Side-chain changes in an antibody Fv designed against the copper chaperone PCu(A)C

The binder covered a methionine-rich surface of the copper chaperone PCu(A)C from Alginatibacterium sediminis, made up of several strands, the neighbouring loops and the C-terminal tail of the sequence shown. All structures and effects on binding described here were computed, and none was measured.

Target sequence: MSISSFAAIEVSDGYFRATPPGAPNSAAFLNLKNTSDQTISLLSASSPIAKTTELHTMTMDGDVMQMRKLESIDVSAQSTVQLKPGGLHVMFFGLESPLVEGESQKLQLEFSDGSFQMLELPVQKVKMMH

Starting Fv: VH: EVQLVESGGGVVQPGGSLRLSCAASGFTFSKYSMSWIRQAPGKGLEWVSGINVYFGDIYYRDSVKGRFTISRDNSRKTLYLQMNSLRAEDTAVYYCARESNKSLYDEYFVYWGQGTTVTVSS VL: DIVMTQTPLSLPVTPGEPASISCRSNQDLVDPDGEMYVEWYLQKPGQSPRLLIYKTSNRFSGVPDRFSGSGAGTDFTLRISRVEAEDVGVYYCMQYFEVPITFGQGTKVDIK

Co-folded model of the target and the binder:
């Protein structure tokens, strides 16, 4: 069935970071396009791949890059927010098994307009992170 | 001043074990990824293993997988390399090095220790 | 794995003359932003390696301006515009585009 008029956030280009064996954590990246006239926030994410899921950003404190937990990610009316390596991302802690390149995993997103989106995203290598 | 000091090298028979340590100072240790690089006598540089600070990933070159274990203790500001089932080809000077923590892919290995020598011979 | 092949492996030089070292990868090292993740190191006898060039062409702080780097895709070059006696040692290229991180075989630079 087609999306309804309530699907104001369009998600694109999503993927999970592939992991080496035994990695405790991973991340997902994607674009959030808000087609509405109101700010809509990403409130939470979840996935069966991990025990805990959080919204994070990467910031510089002097010369030191650090991750910081966010309560939400705001997407202004008629704008796009990119979750990308080195920036905003969905963080997964306590992986149950490795995320293998070429496979897919599920991601659920909760938005401030009361909507949910269930996604199936490919697992890809991220060359920018070792 | 950033300093890295390796220790724990020595002479060991094939099949033996050693644990290398790299004592770090002059920077916030827990915020930086770290690697071990080795150099066999008269040979070139060879990356051995790394530990990623962002996701906690641990990587090994294929020839040491299952035999070597990299680890870190942030409270002691020390990087370790546990080397088991040592072989003659593991004979080398072992360096620890700090990886970049700027904007990913900037200056990569700026700071190296002086190295510690591992000799595997009967 | 990415293989970095250096040429020459031995480079006798005359002080005051230019020198050039080539490094070739078995795959393209360009990311989507056009950056190429190759470093050059100098290891003098009895010392740890010293970073000279990062991201193919950026000279590290404190490195003399006679050193420069360039590259395109799979071919990377370190140039020394006027070799000095203190430049003797072994030069390595390294890729940090992906794990495992790999080095070239080294180029031993000696005075003729």
């Amino acid at each position: 069935m087609s999306i309804s008029s309530f699907a104001a956030i369009e998600v694109s280009d999503g993927y999970f970071r592939a992991t080496p064996p035994g990695a405790p954590n991973s991340a997902a990246f994607l674009n959030l396009k808000n087609t509405s006239d109101q700010t809509i926030s990403l409130l939470s994410a979840s996935s069966p791949i991990a025990k805990t899921t959080e919204l994070h950003t990467m910031t510089m404190d002097g010369d030191v890059m650090q991750m910081r937990k966010l309560e939400s990610i705001d997407v202004s009316a008629q704008s796009t927010v990119q979750l990308k390596p080195g920036g905003l991302h969905v963080m997964f802690f306590g992986l149950e098994s490795p995320l293998v390149e070429g496979e897919s995993q599920k991601l659920q997103l909760e938005f401030s307009d009361g909507s949910f989106q269930m996604l199936e995203l490919p697992v890809q290598k991220v060359k920018m992170m070792h | 001043e950033v300093q890295l000091v390796e220790s724990g090298g020595g002479v060991v028979q094939p099949g033996g074990s050693l644990r290398l340590s790299c004592a770090a100072s002059g920077f916030t240790f827990s915020k930086y990824s770290m690697s071990w690089i080795r150099q066999a006598p008269g040979k070139g540089l060879e990356w051995v293993s790394g530990i990623n600070v962002y996701f906690g990933d641990i990587y090994y070159r294929d020839s040491v997988k299952g035999r070597f274990t990299i680890s870190r203790d942030n409270s002691r500001k020390t990087l370790y390399l546990q080397m088991n089932s040592l072989r003659a080809e593991d004979t080398a000077v072992y360096y620890c090095a700090r990886e970049s923590n700027k904007s990913l892919y900037d200056e990569y290995f700026v700071y190296w220790g002086q190295g510690t020598t591992v000799t595997v011979s009967s | 794995d990415i293989v970095m092949t250096q040429t020459p492996l031995s480079l006798p030089v005359t002080p005051g003359e230019p020198a050039s070292i080539s490094c070739r990868s078995n795959q393209d090292l360009v990311d989507p932003d056009g950056e190429m993740y190759v470093e050059w190191y100098l290891q003098k006898p009895g010392q740890s390696p010293r970073l000279l060039i990062y991201k193919t062409s950026n000279r590290f702080s404190g490195v003399p301006d006679r050193f420069s780097g360039s590259g395109a895709g799979t071919d990377f070059t370190l140039r020394i515009s006027r070799v000095e006696a203190e430049d003797v040692g072994v030069y390595y290229c390294m890729q940090y585009f992906e794990v495992p991180i790999t080095f070239g075989q080294g180029t031993k630079v000696d005075i003729k």

Residues were numbered sequentially along each chain, without an antibody numbering scheme. Binder residues carry the label VH or VL, and unlabelled residues belong to the target. In the starting model, VH Phe55 lay against the strands around Ala27 and Met91, beside a salt bridge between VH Asp57 and Arg17. CDR-H3 reached both the segment from Asp63 to Met65 and the tail, which ended at His130. Each variant was built on and compared with the current lead, initially the starting Fv.

VH Tyr105Arg pushed predicted binding downward. The original tyrosine, in CDR-H3, rested against Met128 and formed hydrogen bonds to the backbone of Met128 and Met129. The variant could not be placed reliably on the target, so the arginine's contacts were unknown. A flexible, charged side chain was probably a poor substitute for a ring lying along these methionines.

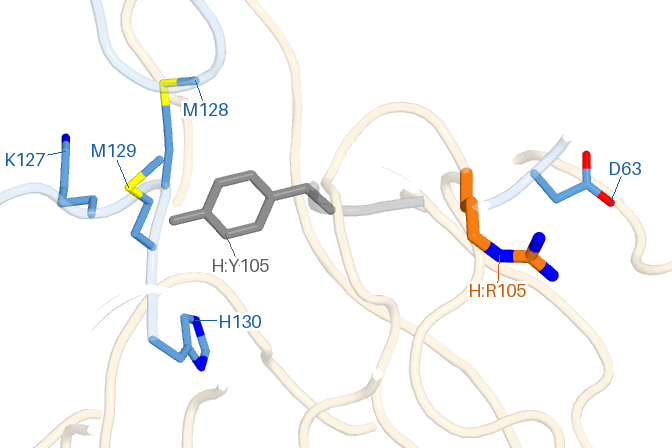
VH Tyr105Arg is laid onto the earlier pose near Asp63 and Lys127 to His130, with the old side chain gray, the new one orange and target residues blue. These views use one predicted model apiece and draw its polar contacts as dashes; the text counts only contacts that most of the models share.

The next change, VH Lys102Pro, hurt modelled binding to the target. This CDR-H3 lysine had leaned against Asp63, a partner of complementary charge, and no dependable pose emerged for the variant. Proline removes that charge and restricts the backbone, either of which could have unsettled the loop.

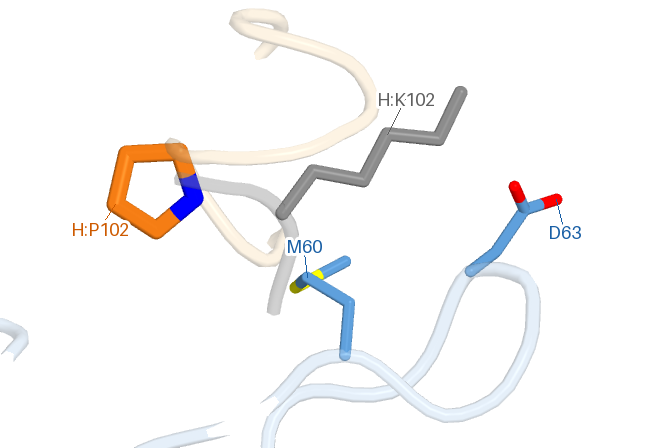
VH Lys102Pro is superimposed on the earlier pose beside Met60 and Asp63.

Once VL Pro32Trp was introduced, the Fv was predicted to be a weaker binder. The proline, in CDR-L1, had no consistent contact with the target, and the variant's placement was uncertain. The contacts therefore did not explain the result.

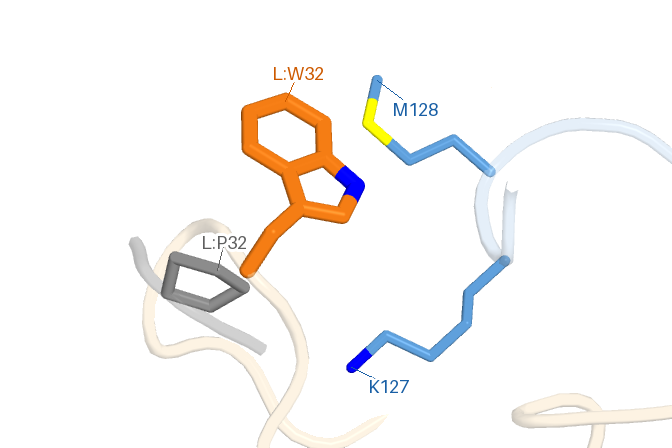
VL Pro32Trp is overlaid on the earlier pose with Lys127 and Met128.

Grafting VH Gly56Pro + VH Tyr105Trp onto the current lead loosened its computed grip on the target. The CDR-H2 glycine had only grazed Pro24, whereas the tyrosine had held the backbone of the tail. The variant had no reliable pose. Proline may have strained CDR-H2, or the larger indole may have fitted the tail poorly, but the two effects could not be separated.

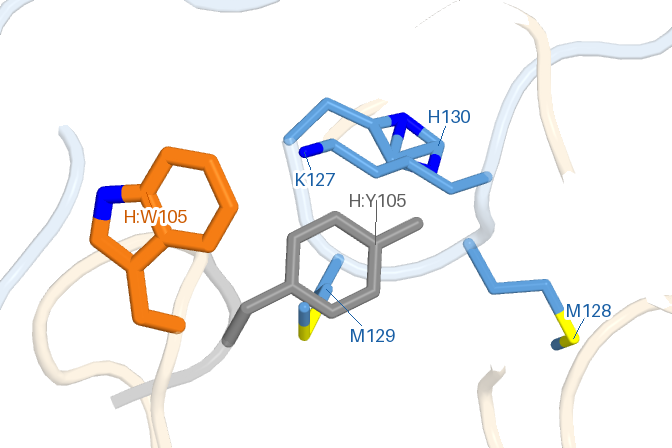
VH Tyr105Trp is shown with Lys127, Met128, Met129 and His130.

VH Phe55Trp moved predicted binding upward, and this variant became the current lead. The tryptophan kept the phenylalanine's contacts with Arg17, Ala27, Met91 and Met129 and also reached Phe29. The contact with Ser26 and a backbone hydrogen bond to Asn25 were absent from this model, as was the contact of VL Ile101 with His130. In this background, wider coverage of a largely nonpolar patch may have outweighed those losses.

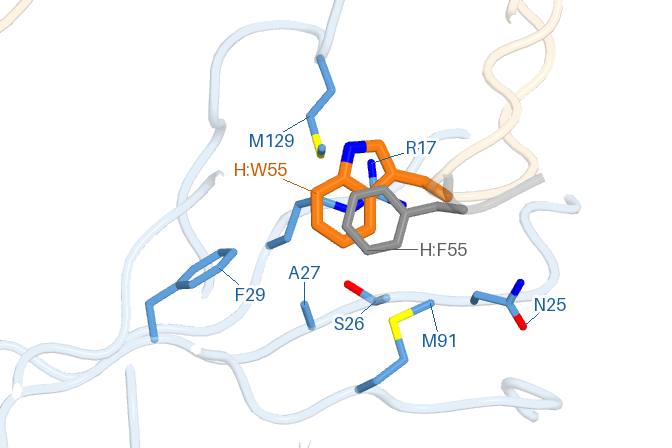
VH Phe55Trp is shown among Arg17, Asn25, Ser26, Ala27, Phe29, Met91 and Met129.

Back in CDR-H3, VH Asn101Arg was computed to impair binding. In the current lead, the asparagine only brushed Asp63, Val64 and Met65. The arginine lay against Met65 and donated a hydrogen bond to its backbone, so the local contacts looked richer and did not account for the decline.

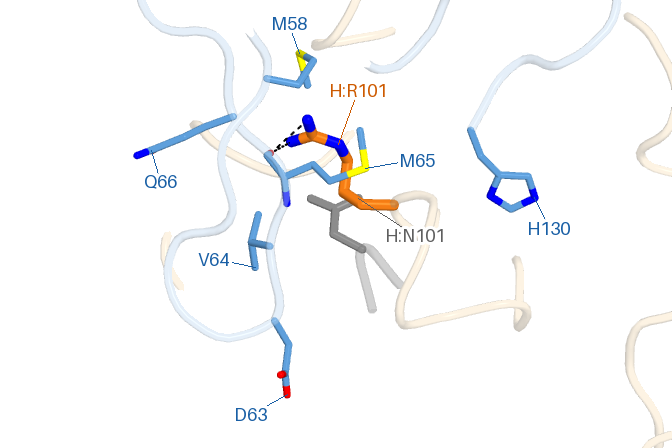
VH Asn101Arg is shown with Met58, Asp63 to Gln66, and His130.

With VH Asp57Ile in place, the Fv became a far weaker binder in the prediction. The CDR-H2 aspartate had formed the salt bridge with Arg17 and touched Pro20, while the isoleucine variant gave no trustworthy pose. Isoleucine cannot pair with a guanidinium group, which suggested that the negative charge was an important anchor here.

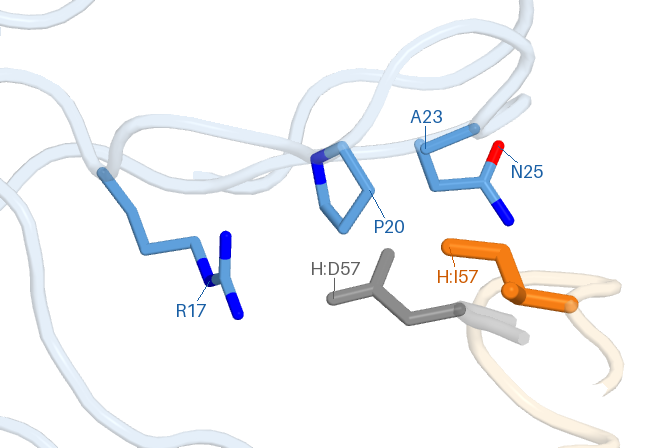
VH Asp57Ile is shown beside Arg17, Pro20, Ala23 and Asn25.

Adding VH Tyr105Gln to the current lead loosened its modelled hold on the target. The tyrosine in this lead rested on Met129, whereas glutamine found no lasting contact. Together with the arginine result, this suggested that a side chain able to form hydrogen bonds was not enough, and that the tail favored the flat ring of tyrosine.

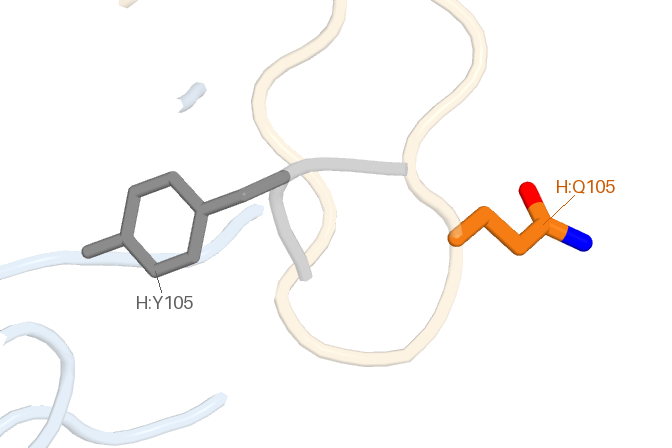
VH Tyr105Gln is shown with the old binder laid onto the new pose and no target residue close enough to be drawn.

VH Tyr108Trp drove predicted binding sharply upward and was carried forward. The CDR-H3 tyrosine had contacted only His130, but tryptophan spanned Met128, Met129 and His130. Its neighbours also engaged the tail: the backbone of VH Ser100 formed a hydrogen bond to His130, VH Leu104 paired with His130 backbone to backbone, and VH Tyr105 reached Lys127. Methionine packs well against aromatic faces, and the broader indole probably helped seat the tail where the rest of the loop could hold it.

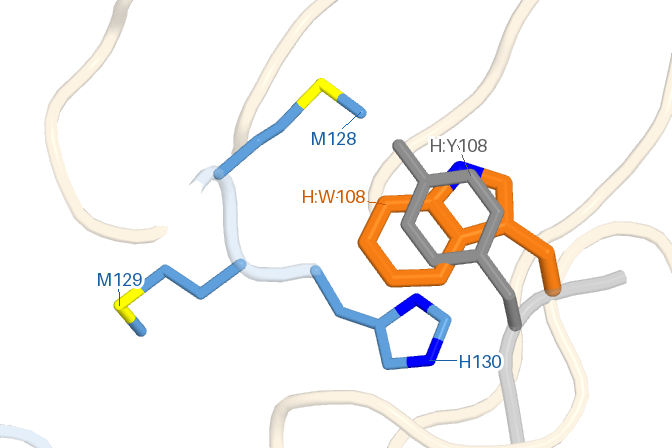
VH Tyr108Trp is shown with Met128, Met129 and His130.

The next variant carried the reversion VH Trp55Phe. It helped computed binding and became the current lead. Phenylalanine gave up Phe29 and a backbone hydrogen bond to Asn25, which had reappeared in the preceding lead, but regained Ser26 and kept Arg17, Ala27, Met91 and Met129. Elsewhere, VH Ser33 met His130 and VH Leu104 met Pro85, while VH Tyr54 lost Met129. The preferred ring size thus seemed to depend on the surrounding interface, with the smaller ring perhaps fitting better once VH Trp108 held the tail.

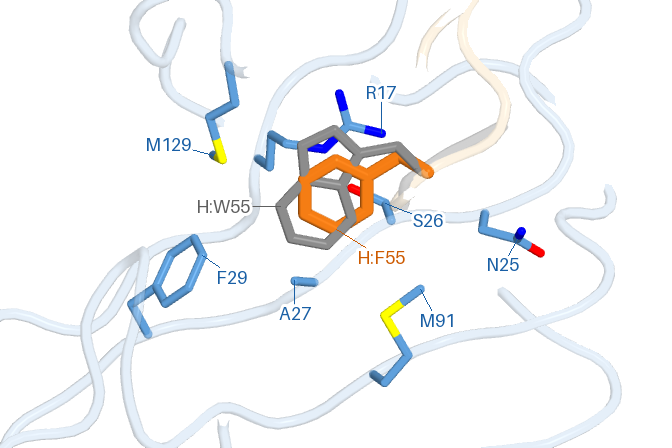
VH Trp55Phe is shown among Arg17, Asn25, Ser26, Ala27, Phe29, Met91 and Met129.

Once VH Tyr54Phe + VH Asn101Arg were introduced, the Fv was expected to bind much more weakly. The CDR-H2 tyrosine had sat among Met58, Met65 and Met67, with a hydrogen bond to the Met65 backbone. The asparagine had touched Val64 and bonded to that same backbone through both its main chain and its side chain. No reliable pose was obtained. Both changes altered partners of Met65, and this variant alone could not apportion the loss.

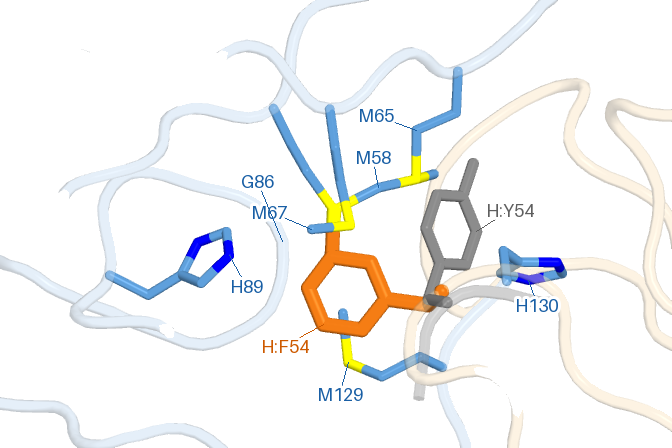
VH Tyr54Phe is shown with Met58, Met65, Met67, Gly86, His89, Met129 and His130.

Placing VH Tyr54Phe + VH Glu107Arg on the current lead greatly loosened its predicted grip. Phenylalanine remained against Met58, Met65 and Met67 but lacked the hydrogen bond. In CDR-H3, the charge reversal exchanged a glancing contact with His130 for an equally faint one with Met128. VH Tyr32 gained Val64, but the tail lost its contact with VH Ser33 and its hydrogen bonds with VH Asn52 and VH Glu99. Either change could have contributed to this weaker engagement.

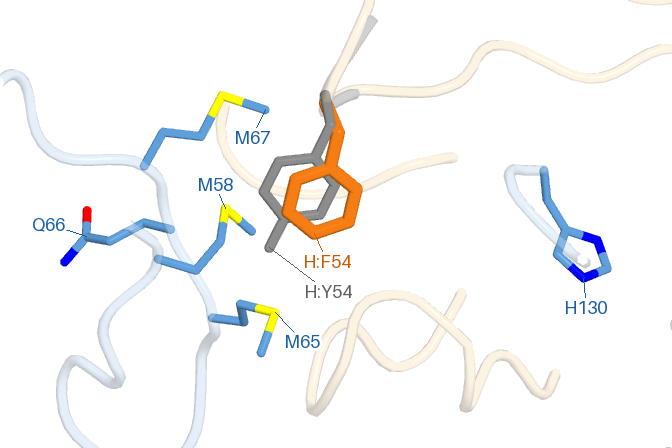
VH Tyr54Phe is shown beside Met58, Met65, Gln66, Met67 and His130.

On its own, VH Tyr54Phe sent modelled binding steeply downward. The ring still touched Met58 and Met65, but lost Met67 and the bond to the Met65 backbone. VH Leu104 also left Pro85, and a backbone hydrogen bond from VH Asp106 to His130 disappeared. Because only a hydroxyl had been removed, that group probably fixed the ring among the flexible methionines. Its removal could have been enough to explain the two preceding results.

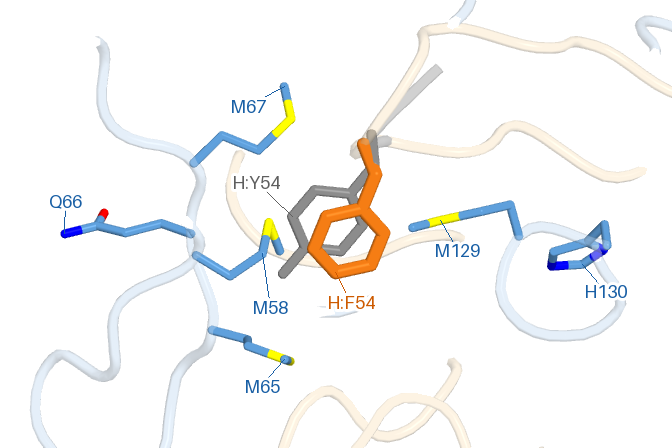
VH Tyr54Phe is shown with Met58, Met65, Gln66, Met67, Met129 and His130.

Next came VH Asn52Leu + VH Asn101Arg, which improved predicted binding and gave the new current lead. In CDR-H2, leucine traded hydrogen bonds to the backbone of Met129 and His130 for packing against Met128 and His130. The arginine preserved the asparagine's contact with Val64 and its bonds to the Met65 backbone, and also reached His130. VH Tyr54 gained contacts with His89 and Met129, including a hydrogen bond to His89. Against this, VH Ser100 lost its bond to His130, VH Leu104 lost Pro85 and VH Trp108 lost Met129. The arginine alone had been unfavorable in an earlier lead, so the gain might have come from the leucine, the altered background or the combination.

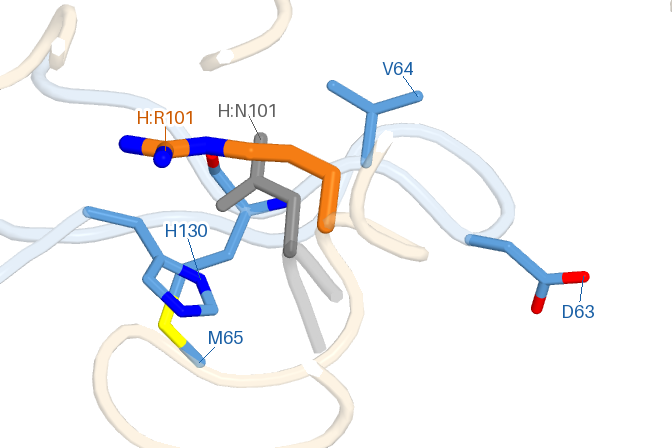
VH Asn101Arg is shown with Asp63, Val64, Met65 and His130.

After VH Arg101His was introduced, the Fv was computed to be a weaker binder. Histidine retained the contacts with Val64 and His130 and the main-chain pairing with Met65, but lost the side-chain bond to the Met65 backbone. The hydrogen bond between VH Lys31 and Gln66 also disappeared. The rigid imidazole may have been unable to direct a donor as both asparagine and arginine could.

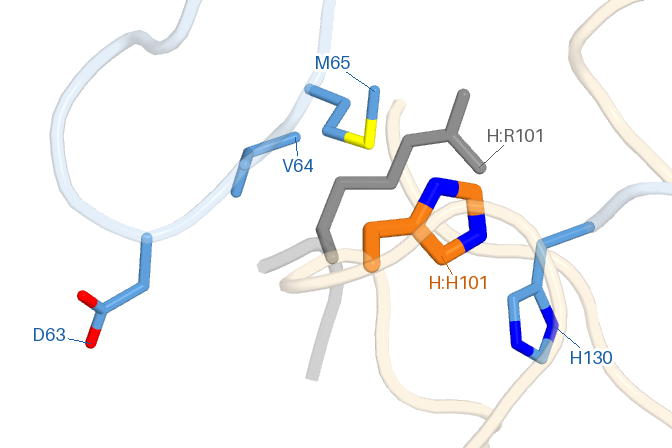
VH Arg101His is shown beside Asp63, Val64, Met65 and His130.

Grafting VH Tyr59Phe onto the current lead severely weakened its predicted hold. This CDR-H2 tyrosine had lain against Pro20 and Met128, and the variant could not be positioned with confidence. No hydrogen bond to the target had been assigned to the hydroxyl, so the contacts left the size of the loss unexplained.

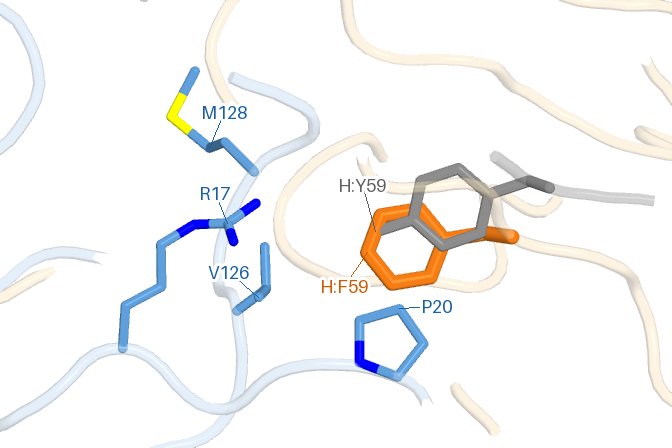
VH Tyr59Phe is shown with Arg17, Pro20, Val126 and Met128.

The best design overall carried VH Asn52Leu + VH Asn101Arg + VH Tyr108Trp, with VH Phe55 restored and VL unchanged. It was predicted to bind far better than the starting Fv, and its interface was modelled with confidence.

Final Fv: VH: EVQLVESGGGVVQPGGSLRLSCAASGFTFSKYSMSWIRQAPGKGLEWVSGILVYFGDIYYRDSVKGRFTISRDNSRKTLYLQMNSLRAEDTAVYYCARESRKSLYDEWFVYWGQGTTVTVSS VL: DIVMTQTPLSLPVTPGEPASISCRSNQDLVDPDGEMYVEWYLQKPGQSPRLLIYKTSNRFSGVPDRFSGSGAGTDFTLRISRVEAEDVGVYYCMQYFEVPITFGQGTKVDIK

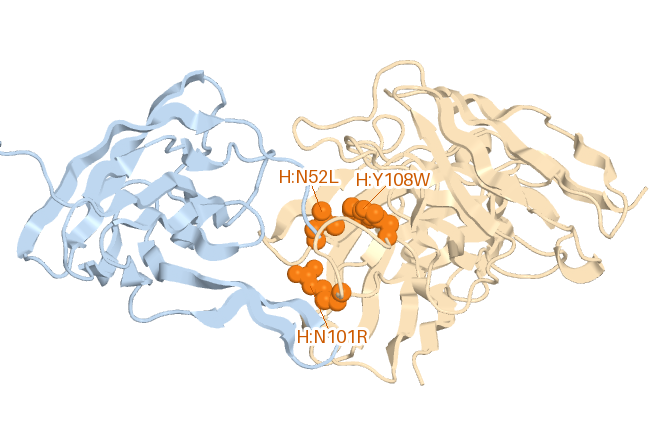
The whole final complex is shown with the target pale blue, the binder pale orange and the side chains that differ from the start as orange spheres.

Taken together, the predictions favored a binder that enclosed the target's tail with aromatic and aliphatic side chains while forming hydrogen bonds to His130. Tryptophan at VH 108 gave the clearest gain, and tyrosine was preferred at VH 105. Leucine at VH 52 and arginine at VH 101 were supported only as a pair, with the latter bonding to the Met65 backbone. Elsewhere, the models favored tyrosine at VH 54 to combine methionine packing with hydrogen bonding, aspartate at VH 57 opposite Arg17, and tyrosine at VH 59 against Pro20 and Met128. An aromatic ring suited VH 55, where phenylalanine was preferred once VH Trp108 was present. The predictions argued most strongly against removing the hydroxyl at VH 54 or VH 59 and against replacing the VH 57 carboxylate with a hydrophobic group. They also disfavored flexible polar side chains at VH 105, histidine at VH 101, proline at VH 102 and tryptophan at VL 32.